The target is a HEPN domain-containing protein from Gammaproteobacteria. Its binding site combines exposed loop backbone with flanking helices and carries several positively charged side chains.

Target sequence: MAIKIPFTNREMKNAWDQNLRAVLQVKEQDRTNAHRLLLFYAVECGLKALIMKVKRQSRTDGLDSDILTHDINKLLKELHAQGDLVLRRTQMVPIKKNNRKSKDTRTVEPKDFNQMWRYGGQSTGGLSDKEIEAKLLKIVEWIKFELKKT

Starting minibinder, 81 residues: GESIEELLEKYFKNNPDLKNYLNRFVKAIEEGDKDFLERYGFEDLKYIAEEYKDFLDKETFEALKKVLKELQEEIKKFLSQ

Backbone model:
């Protein structure tokens, strides 16, 4: 049985700020997929903090279980974000199947970019790791703007 | 009717990331980049309409579906040779 830890809106904002600062203190050309993983978490936490603010929820266990996932596009949809912020799927290098000549294609959905980067994967598909990073940074700027509206 | 490039310019000015992404496929067809089209021409385009349907206005989404259909037809034609 999995028990989900509830977190406060303040804790989400702290995670957003702390992860984002860790990334931004590194020059863009020096960033690695480890920094991109932290950026992914910053965006996730920032979007969750925004959702909690809009819904006037002080705790994550007051939100739908669907919002307690890593699906950034779902969080963006909940907040009615503009289409140019949508994350697109990418590909990792295909890998050889056991007992076959063919290779497994590896399509990575945006909700799994954290898994890709956590385990040493990289994007070789229609979007590079740097392009995904740039898109996540656009979402960061949107989150900053939306948080100021109050 | 309107070319893919004309549709992209007309309907996607407010979605430059998506416009630029779709233009990569247009360019790949023009340049005969078989490796790019074989790798990405079906898998990456397959889900774009689903990914964007809740984020685009109706006019832009209909244009998107038309562009995707035409791109996929052109890619199939190119790769079937």
């Amino acid at each position: 049985m999995a028990i989900k830890i509830p977190f406060t809106n303040r804790e989400m904002k702290n995670a957003w700020d702390q992860n984002l600062r860790a990334v931004l203190q590194v020059k863009e050309q020096d960033r690695t997929n480890a920094h991109r993983l932290l950026l992914f978490y910053a965006v996730e936490c920032g979007l969750k903090a925004l959702i909690m603010k809009v819904k006037r929820q002080s705790r994550t266990d007051g939100l739908d279980s669907d919002i307690l996932t890593h699906d950034i596009n779902k969080l963006l949809k909940e907040l009615h974000a503009q289409g140019d912020l949508v994350l697109r799927r990418t590909q990792m290098v295909p890998i050889k199947k056991n007992n076959r000549k063919s290779k497994d294609t590896r399509t990575v959905e945006p909700k799994d970019f954290n898994q890709m980067w956590r385990y040493g994967g990289q994007s070789t598909g229609g979007l590079s790791d740097k392009e995904i990073e740039a898109k996540l940074l656009k979402i960061v700027e949107w989150i900053k703007f939306e948080l100021k509206k109050t | 009717g309107e070319s893919i490039e004309e549709l992209l310019e007309k309907y996607f000015k407010n979605n430059p990331d998506l416009k630029n992404y779709l233009n990569r496929f247009v360019k790949a067809i023009e340049e005969g980049d078989k490796d790019f089209l074989e790798r990405y021409g079906f898998e990456d385009l397959k889900y774009i309409a689903e990914e964007y349907k809740d984020f685009l206005d109706k006019e832009t989404f209909e244009a998107l579906k038309k562009v995707l259909k035409e791109l996929q037809e052109e890619i199939k034609k190119f790769l079937s040779q």

All structures and binding outcomes here are computational predictions, and none comes from an assay.

At the start, the binder's Asp17 pairs with target Lys135 and Lys138, its Tyr21 and Tyr52 lie against target Arg88, and its Glu51 pairs with target Arg89. Every substitution is in the binder, and each mutant is built from and compared with the best design so far, called the working design.

## Mutant 1

Change: D17Y and E43K. Predicted effect on the binder's hold on the target: far looser. Tyrosine cannot replace the salt bridges of Asp17, whereas Glu43 only grazes target Gln91 and Thr107. That makes position 17 the likelier cause, but the mutant has no reliable bound structure to inspect. The starting design stays.

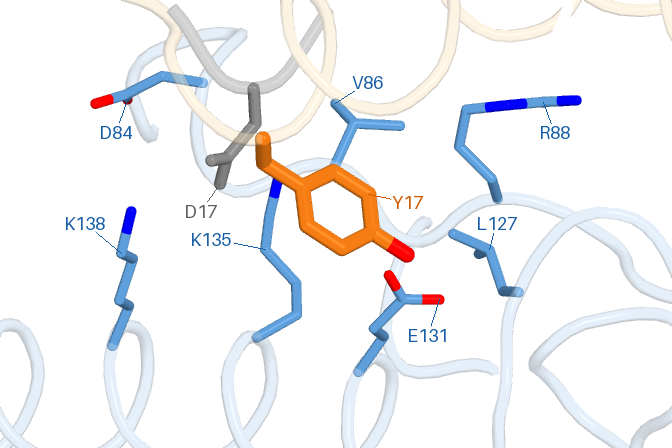
D17Y, with the old side chain gray, the new one orange, and target residues including Asp84, Lys135 and Lys138 blue. Throughout, dashed lines are the polar contacts of just the one model drawn; a bond that most other predictions lack is treated as absent in the text.

## Mutant 2

The L18Y and Y40H changes seem to hurt predicted binding badly. Leu18 has little contact with the target, while Tyr40 rests on target Gln91 and Gly125 and hydrogen-bonds to the Thr124 backbone. Extra bulk at 18 or shorter reach at 40 could be responsible, though the mutant's placement is too uncertain to tell. Neither is kept.

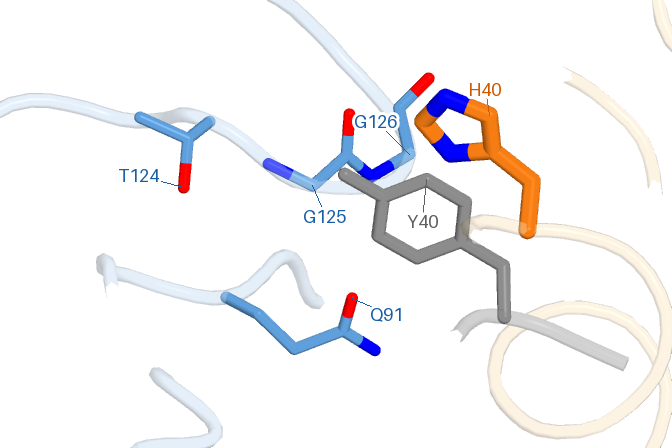
Y40H beside target Gln91, Thr124, Gly125 and Gly126.

## Mutant 3

According to the prediction, E43P, D44E and D54G make the binder better at holding the target. Pro43 settles against target Gln91. The longer Glu44 trades a hydrogen bond to Gln91 for packing on target Gly125, keeping its bond to the Gly126 backbone. Gly54 gives up a salt bridge to target Lys77, but the backbone of binder Lys53 now bonds to that residue. Credit cannot be divided, and all three enter the working design.

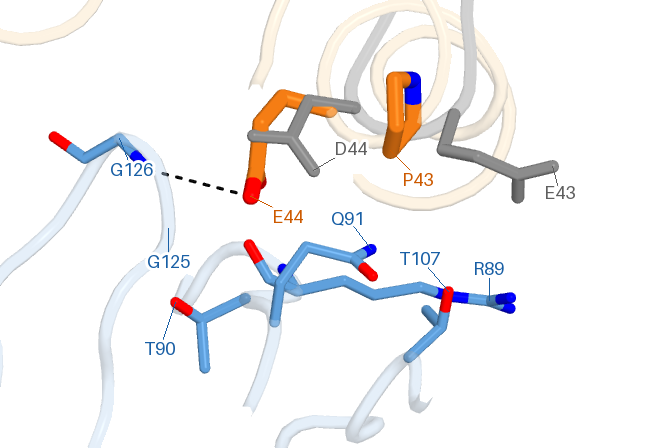
D44E and E43P near target Gln91, Gly125 and Gly126.

## Mutant 4

Change: P16A and E51S. Predicted effect on the hold: looser. Ala16 replaces proline's packing on target Asp84 with a backbone hydrogen bond. The short, neutral Ser51 loses glutamate's packing, hydrogen bond and salt bridge with target Arg89. Binder Glu44 picks up a bridge to that arginine, apparently without making up the loss. The working design stands.

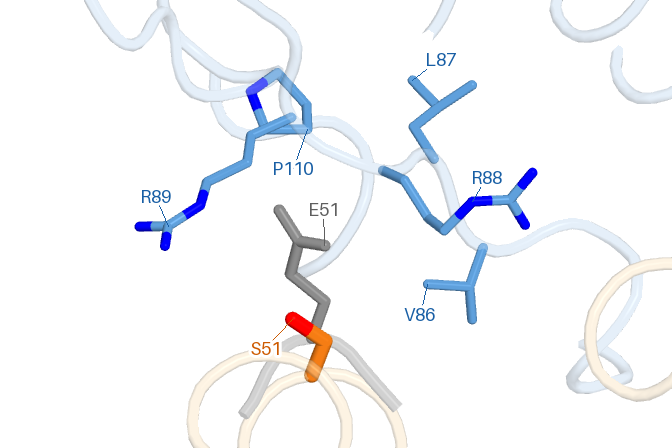
E51S beside target Val86, Arg88 and Arg89.

## Mutant 5

Together, D17E, Y52G and K53R seem to hurt greatly in the prediction. No trustworthy complex emerges, leaving the fate of the contacts at 17 and 53 unknown. Glycine removes the Tyr52 ring that covers target Val86 and Arg88, and may also destabilize the helix, so it is a plausible but unproven cause. All three are dropped.

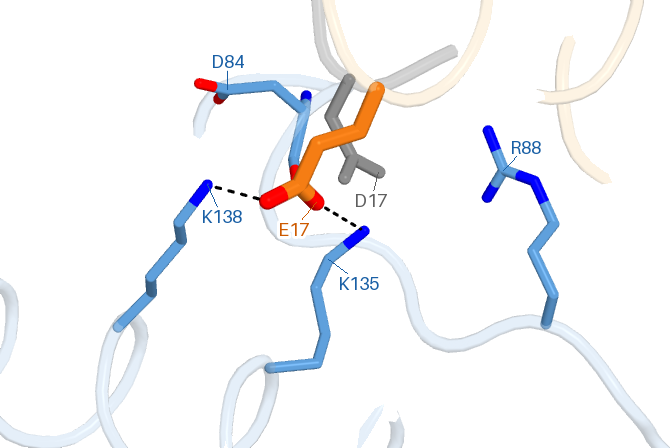
D17E among target Asp84, Arg88, Lys135 and Lys138.

## Mutant 6

N15Y and E51D are predicted to make the binder better at holding the target. Asn15 only brushes target Gly83 and Asp84, whereas the tyrosine ring lies against them, as a flat ring can where glycine leaves backbone exposed. Asp51 loses some of glutamate's contacts but preserves the salt bridge to target Arg89. Both are carried forward.

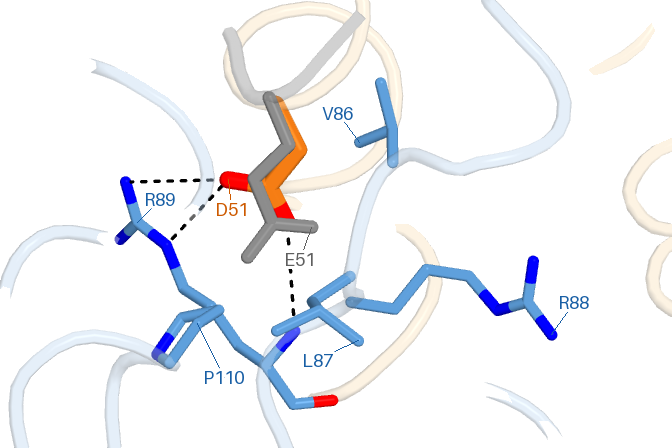
E51D near target Arg88, Arg89 and Pro110.

## Mutant 7

Change: Y15F and L18T. Predicted effect on the hold: tighter. Phe15 keeps the packing on target Gly83 and Asp84 without a hydroxyl. Thr18 retains a backbone hydrogen bond to Asp84 and adds one from its side chain, which leucine cannot offer. Binder Asp17 also regains a salt bridge to target Lys138. Both substitutions join the working design.

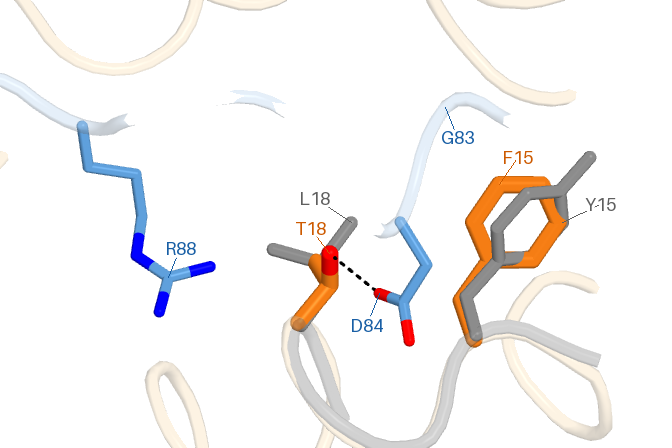
Y15F and L18T with target Gly83, Asp84 and Arg88.

## Mutant 8

The R24K and Y40K changes seem to help predicted binding. Like arginine, Lys24 pairs with target Glu131 and bonds to the Gly126 backbone. Lys40 loses the ring's packing but keeps a hydrogen bond to the target's Thr124 backbone. Binder Pro43 and Glu44 gain packing along target Arg89 to Gln91, perhaps because a flexible side chain at 40 lets them settle closer. Both substitutions are kept.

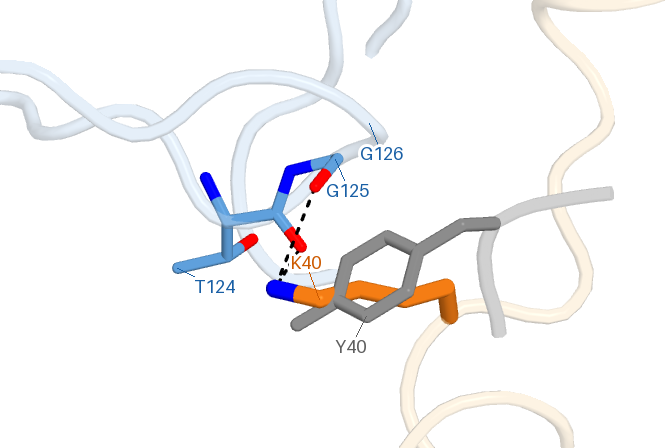
Y40K beside target Thr124, Gly125 and Gly126.

## Mutant 9

According to the prediction, F15N, D17E and K40Y make the binder far worse at holding the target. Asn15 hardly reaches target Gly83 and Asp84, and Glu17 loses the salt bridges to target Arg88, Lys135 and Lys138. Tyr40 exchanges the bond to target Thr124 for packing on Gly125, while binder Phe42 loses its contact with that loop. None is kept.

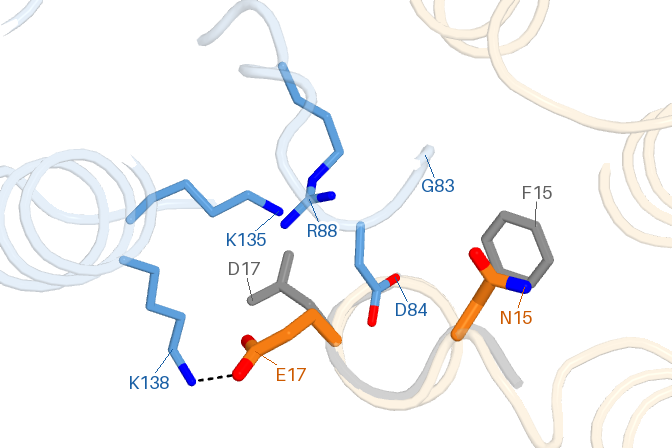
D17E and F15N with target Gly83, Asp84, Arg88, Lys135 and Lys138.

## Mutant 10

Change: D17E and K40Y. Predicted effect on the hold: looser. Glu17 still pairs with target Arg88 and Lys135, though not Lys138. Tyr40 moves onto target Gly126 and Leu127, and binder Lys24 loses its bond to Gly126. Mutant 9 differs only by F15N and suffers more, which supports the value of the ring at 15. The working design is unchanged.

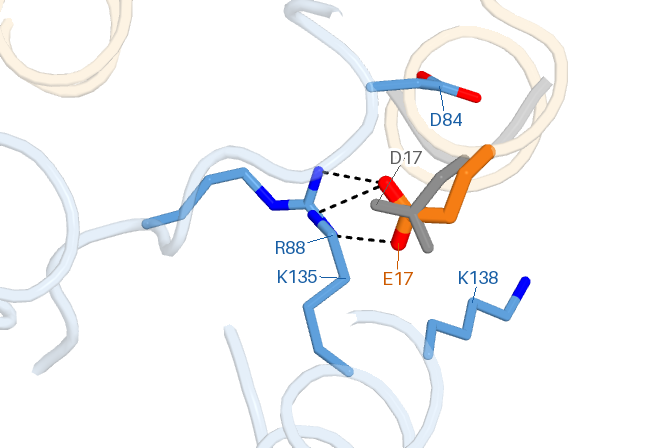
D17E near target Asp84, Arg88, Lys135 and Lys138.

## Mutant 11

The F15H and E44I pair seems to hurt the modelled hold. The smaller, more polar His15 only skims target Asp84. Ile44 makes no lasting contact, whereas glutamate lies against target Arg89 and Thr90 and bonds to the Gly126 backbone. Either loss could matter, and both substitutions are discarded.

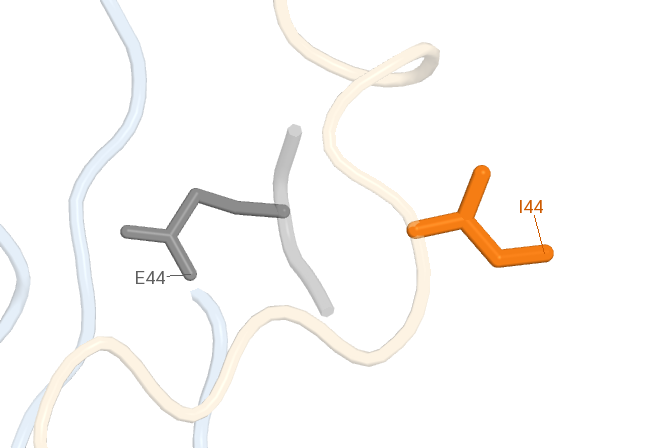
E44I, with the old binder laid onto the new pose and no target residue close enough to draw.

## Mutant 12

In the prediction, F15Y and E50N leave the binder about as good at holding the target. Tyr15 covers target Gly83 and Asp84 as phenylalanine does. Asn50 loses a salt bridge to target Arg89, which may be dispensable because binder Asp51 also pairs with that arginine. The working design keeps Phe15 and Glu50.

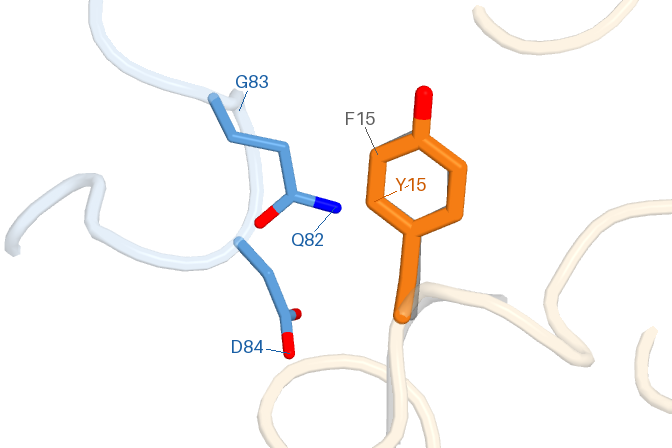
F15Y beside target Gln82, Gly83 and Asp84.

## Mutant 13

Change: Y21Q, K40N and F42N. Predicted effect on the hold: much looser. Gln21 still touches target Arg88 and Leu127, even adding a hydrogen bond, but binder Asp17 loses its bridge to Arg88. Asn40 trades the bond to target Thr124 for contact with Gly125, and Asn42 abandons phenylalanine's packing on Gly125 and Gly126. Amides may be poor stand-ins for these broad rings. All three are rejected.

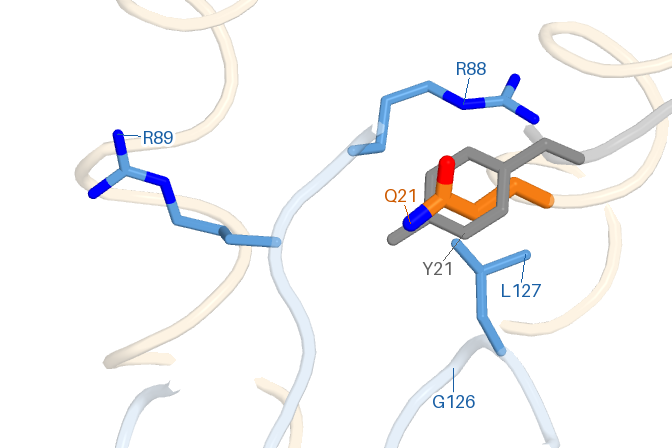
Y21Q with target Arg88, Arg89, Gly126 and Leu127.

## Mutant 14

The Y21L and F42V changes seem to hurt computed binding severely. Leu21 keeps contact with target Arg88 but not Leu127, and Val42 has no stable partner on the target. Binder Asp17 again loses its bridge to Arg88. Both replacements are hydrophobic, suggesting that ring size or shape matters in at least one position. Neither is adopted.

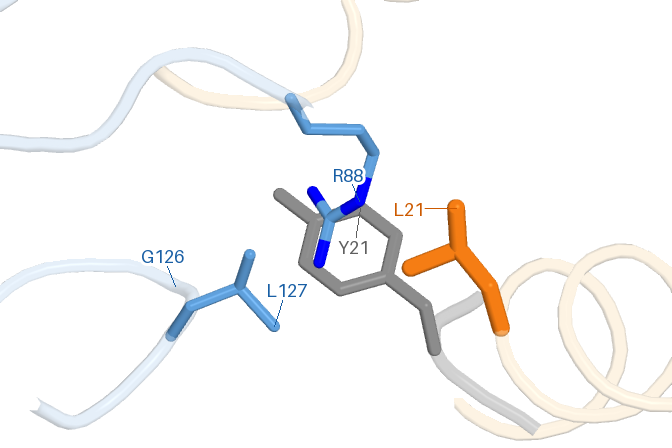
Y21L near target Arg88, Gly126 and Leu127.

## Mutant 15

According to the prediction, Y47G and I48V make the binder neither appreciably better nor worse at holding the target. Both positions lose packing on target Arg89, but Gly47 retains the backbone hydrogen bond to it and Val48 still meets target Arg88. The lost packing therefore appears to contribute little. The working design remains as it is.

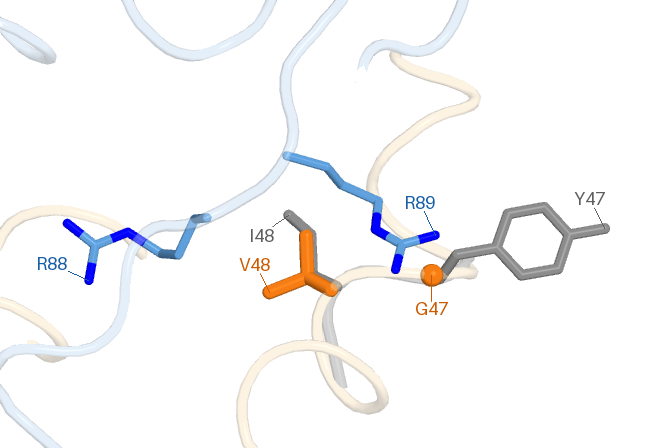
I48V and Y47G beside target Arg88 and Arg89.

## Mutant 16

Change: E44K, I48F and Y52W. Predicted effect on the hold: far looser. The original residues all lie against target Arg88 or Arg89. Lysine could repel these arginines and the larger rings could crowd them, but without a dependable bound structure both ideas are conjecture. None is carried forward.

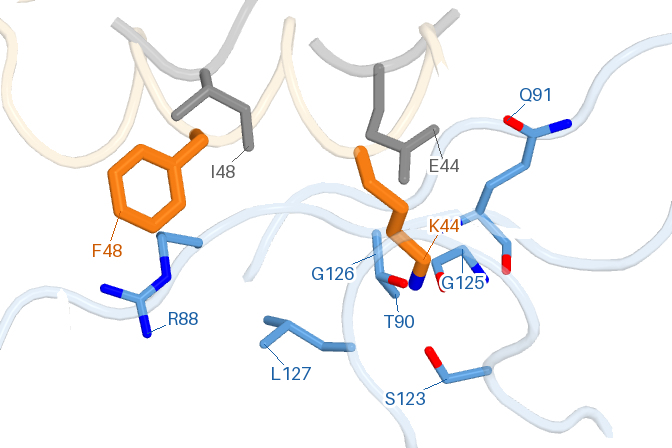
E44K and I48F laid onto the earlier design's pose, near target Arg88, Thr90 and Gly126.

## Mutant 17

The D17S and K24Y changes seem to hurt predicted binding greatly. Each removes a charge: Asp17 pairs with target Arg88, Lys135 and Lys138, and Lys24 with target Glu131. Losing these salt bridges is a reasonable explanation, although the mutant cannot be placed on the target with confidence. Both charged residues stay.

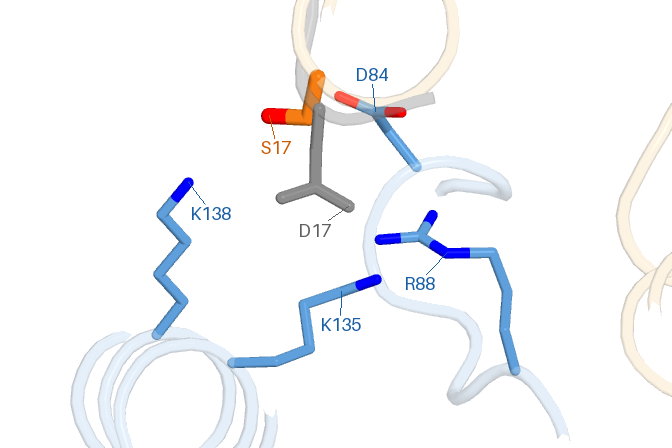
D17S laid onto the earlier design's pose, among target Asp84, Arg88, Lys135 and Lys138.

## Mutant 18

D17E and K40R are predicted to leave the binder's hold about the same. Glu17 bridges to target Arg88 and Lys135 and rests against Lys138, while Arg40 preserves the bond to the target's Thr124 backbone. Mutant 10 differs only in having tyrosine at 40, so its setback points to that tyrosine more than to Glu17. The working design is retained.

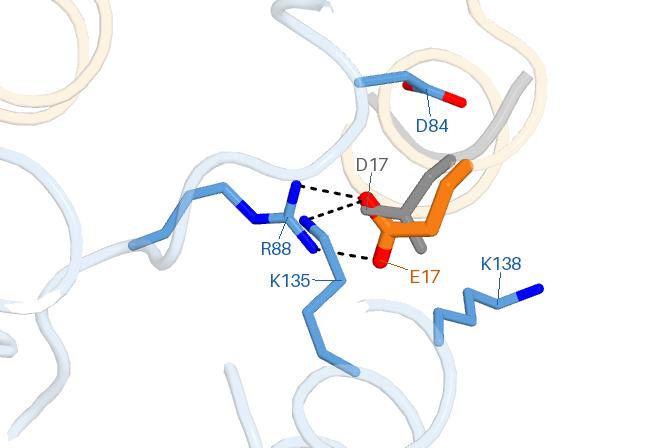
D17E beside target Asp84, Arg88, Lys135 and Lys138.

## Mutant 19

Change: P16A and Y21D. Predicted effect on the hold: much looser. Ala16 gains a backbone bond to target Asp84, and Asp21 forms salt bridges with target Arg88 and Lys135. However, the ring's contact with target Leu127 disappears, and binder Asp17 loses its bridge to Arg88. The new acid may compete for partners that are already engaged. Neither substitution is kept.

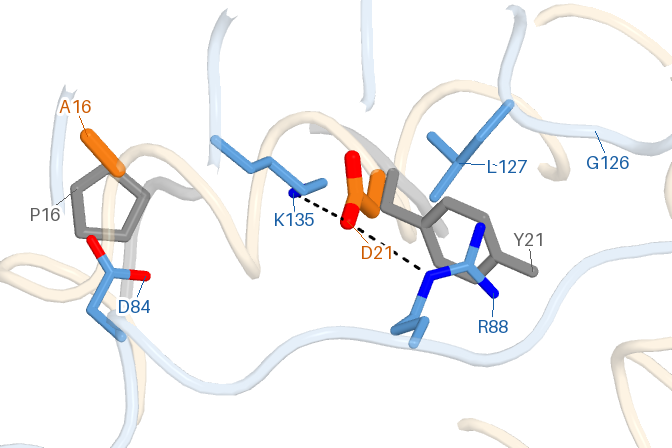
Y21D and P16A with target Asp84, Arg88, Leu127 and Lys135.

## What the target wants

The best design is mutant 8, which carries N15F, L18T, R24K, Y40K, E43P, D44E, E51D and D54G relative to the start. It is predicted to bind far better than the starting design, with a confidently modelled interface.

Final sequence: GESIEELLEKYFKNFPDTKNYLNKFVKAIEEGDKDFLERKGFPELKYIAEDYKGFLDKETFEALKKVLKELQEEIKKFLSQ

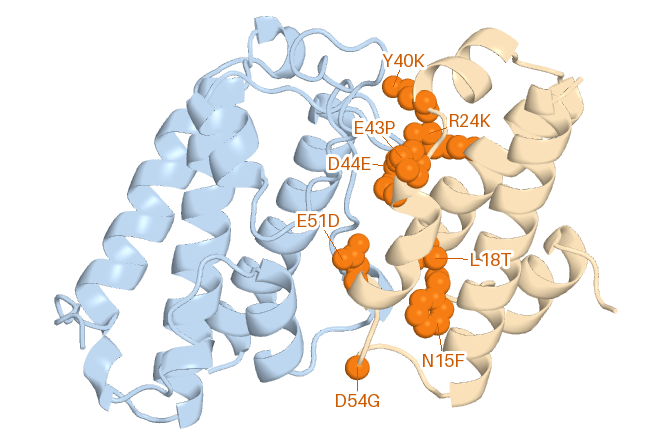
The final complex, with the target pale blue, the binder pale orange and side chains that differ from the start as orange spheres.

The predictions favor complementary charges: an acid at binder position 17 facing target Arg88, Lys135 and Lys138, another at 51 facing target Arg89, and a positive side chain at 24 facing target Glu131. They also favor hydrogen bonds from binder Thr18 to target Asp84, and from Glu44 and a lysine or arginine at 40 to the target's loop backbone.

Aromatic rings supply much of the favored packing. Phenylalanine or tyrosine at 15 covers target Gly83 and Asp84, binder Tyr21 and Tyr52 meet target Arg88, and binder Phe42 covers target Gly125 and Gly126. Binder Phe55 also sits in the interface but is never varied, while the side chains at 47 and 50 appear more forgiving.

Because the substitutions come in groups, most of these preferences are inferences. With that caution, the predictions argue against neutralizing positions 17, 24 or 51, replacing the rings at 15, 21, 42 or 52 with smaller side chains, and putting a hydrophobic or positive residue at 44.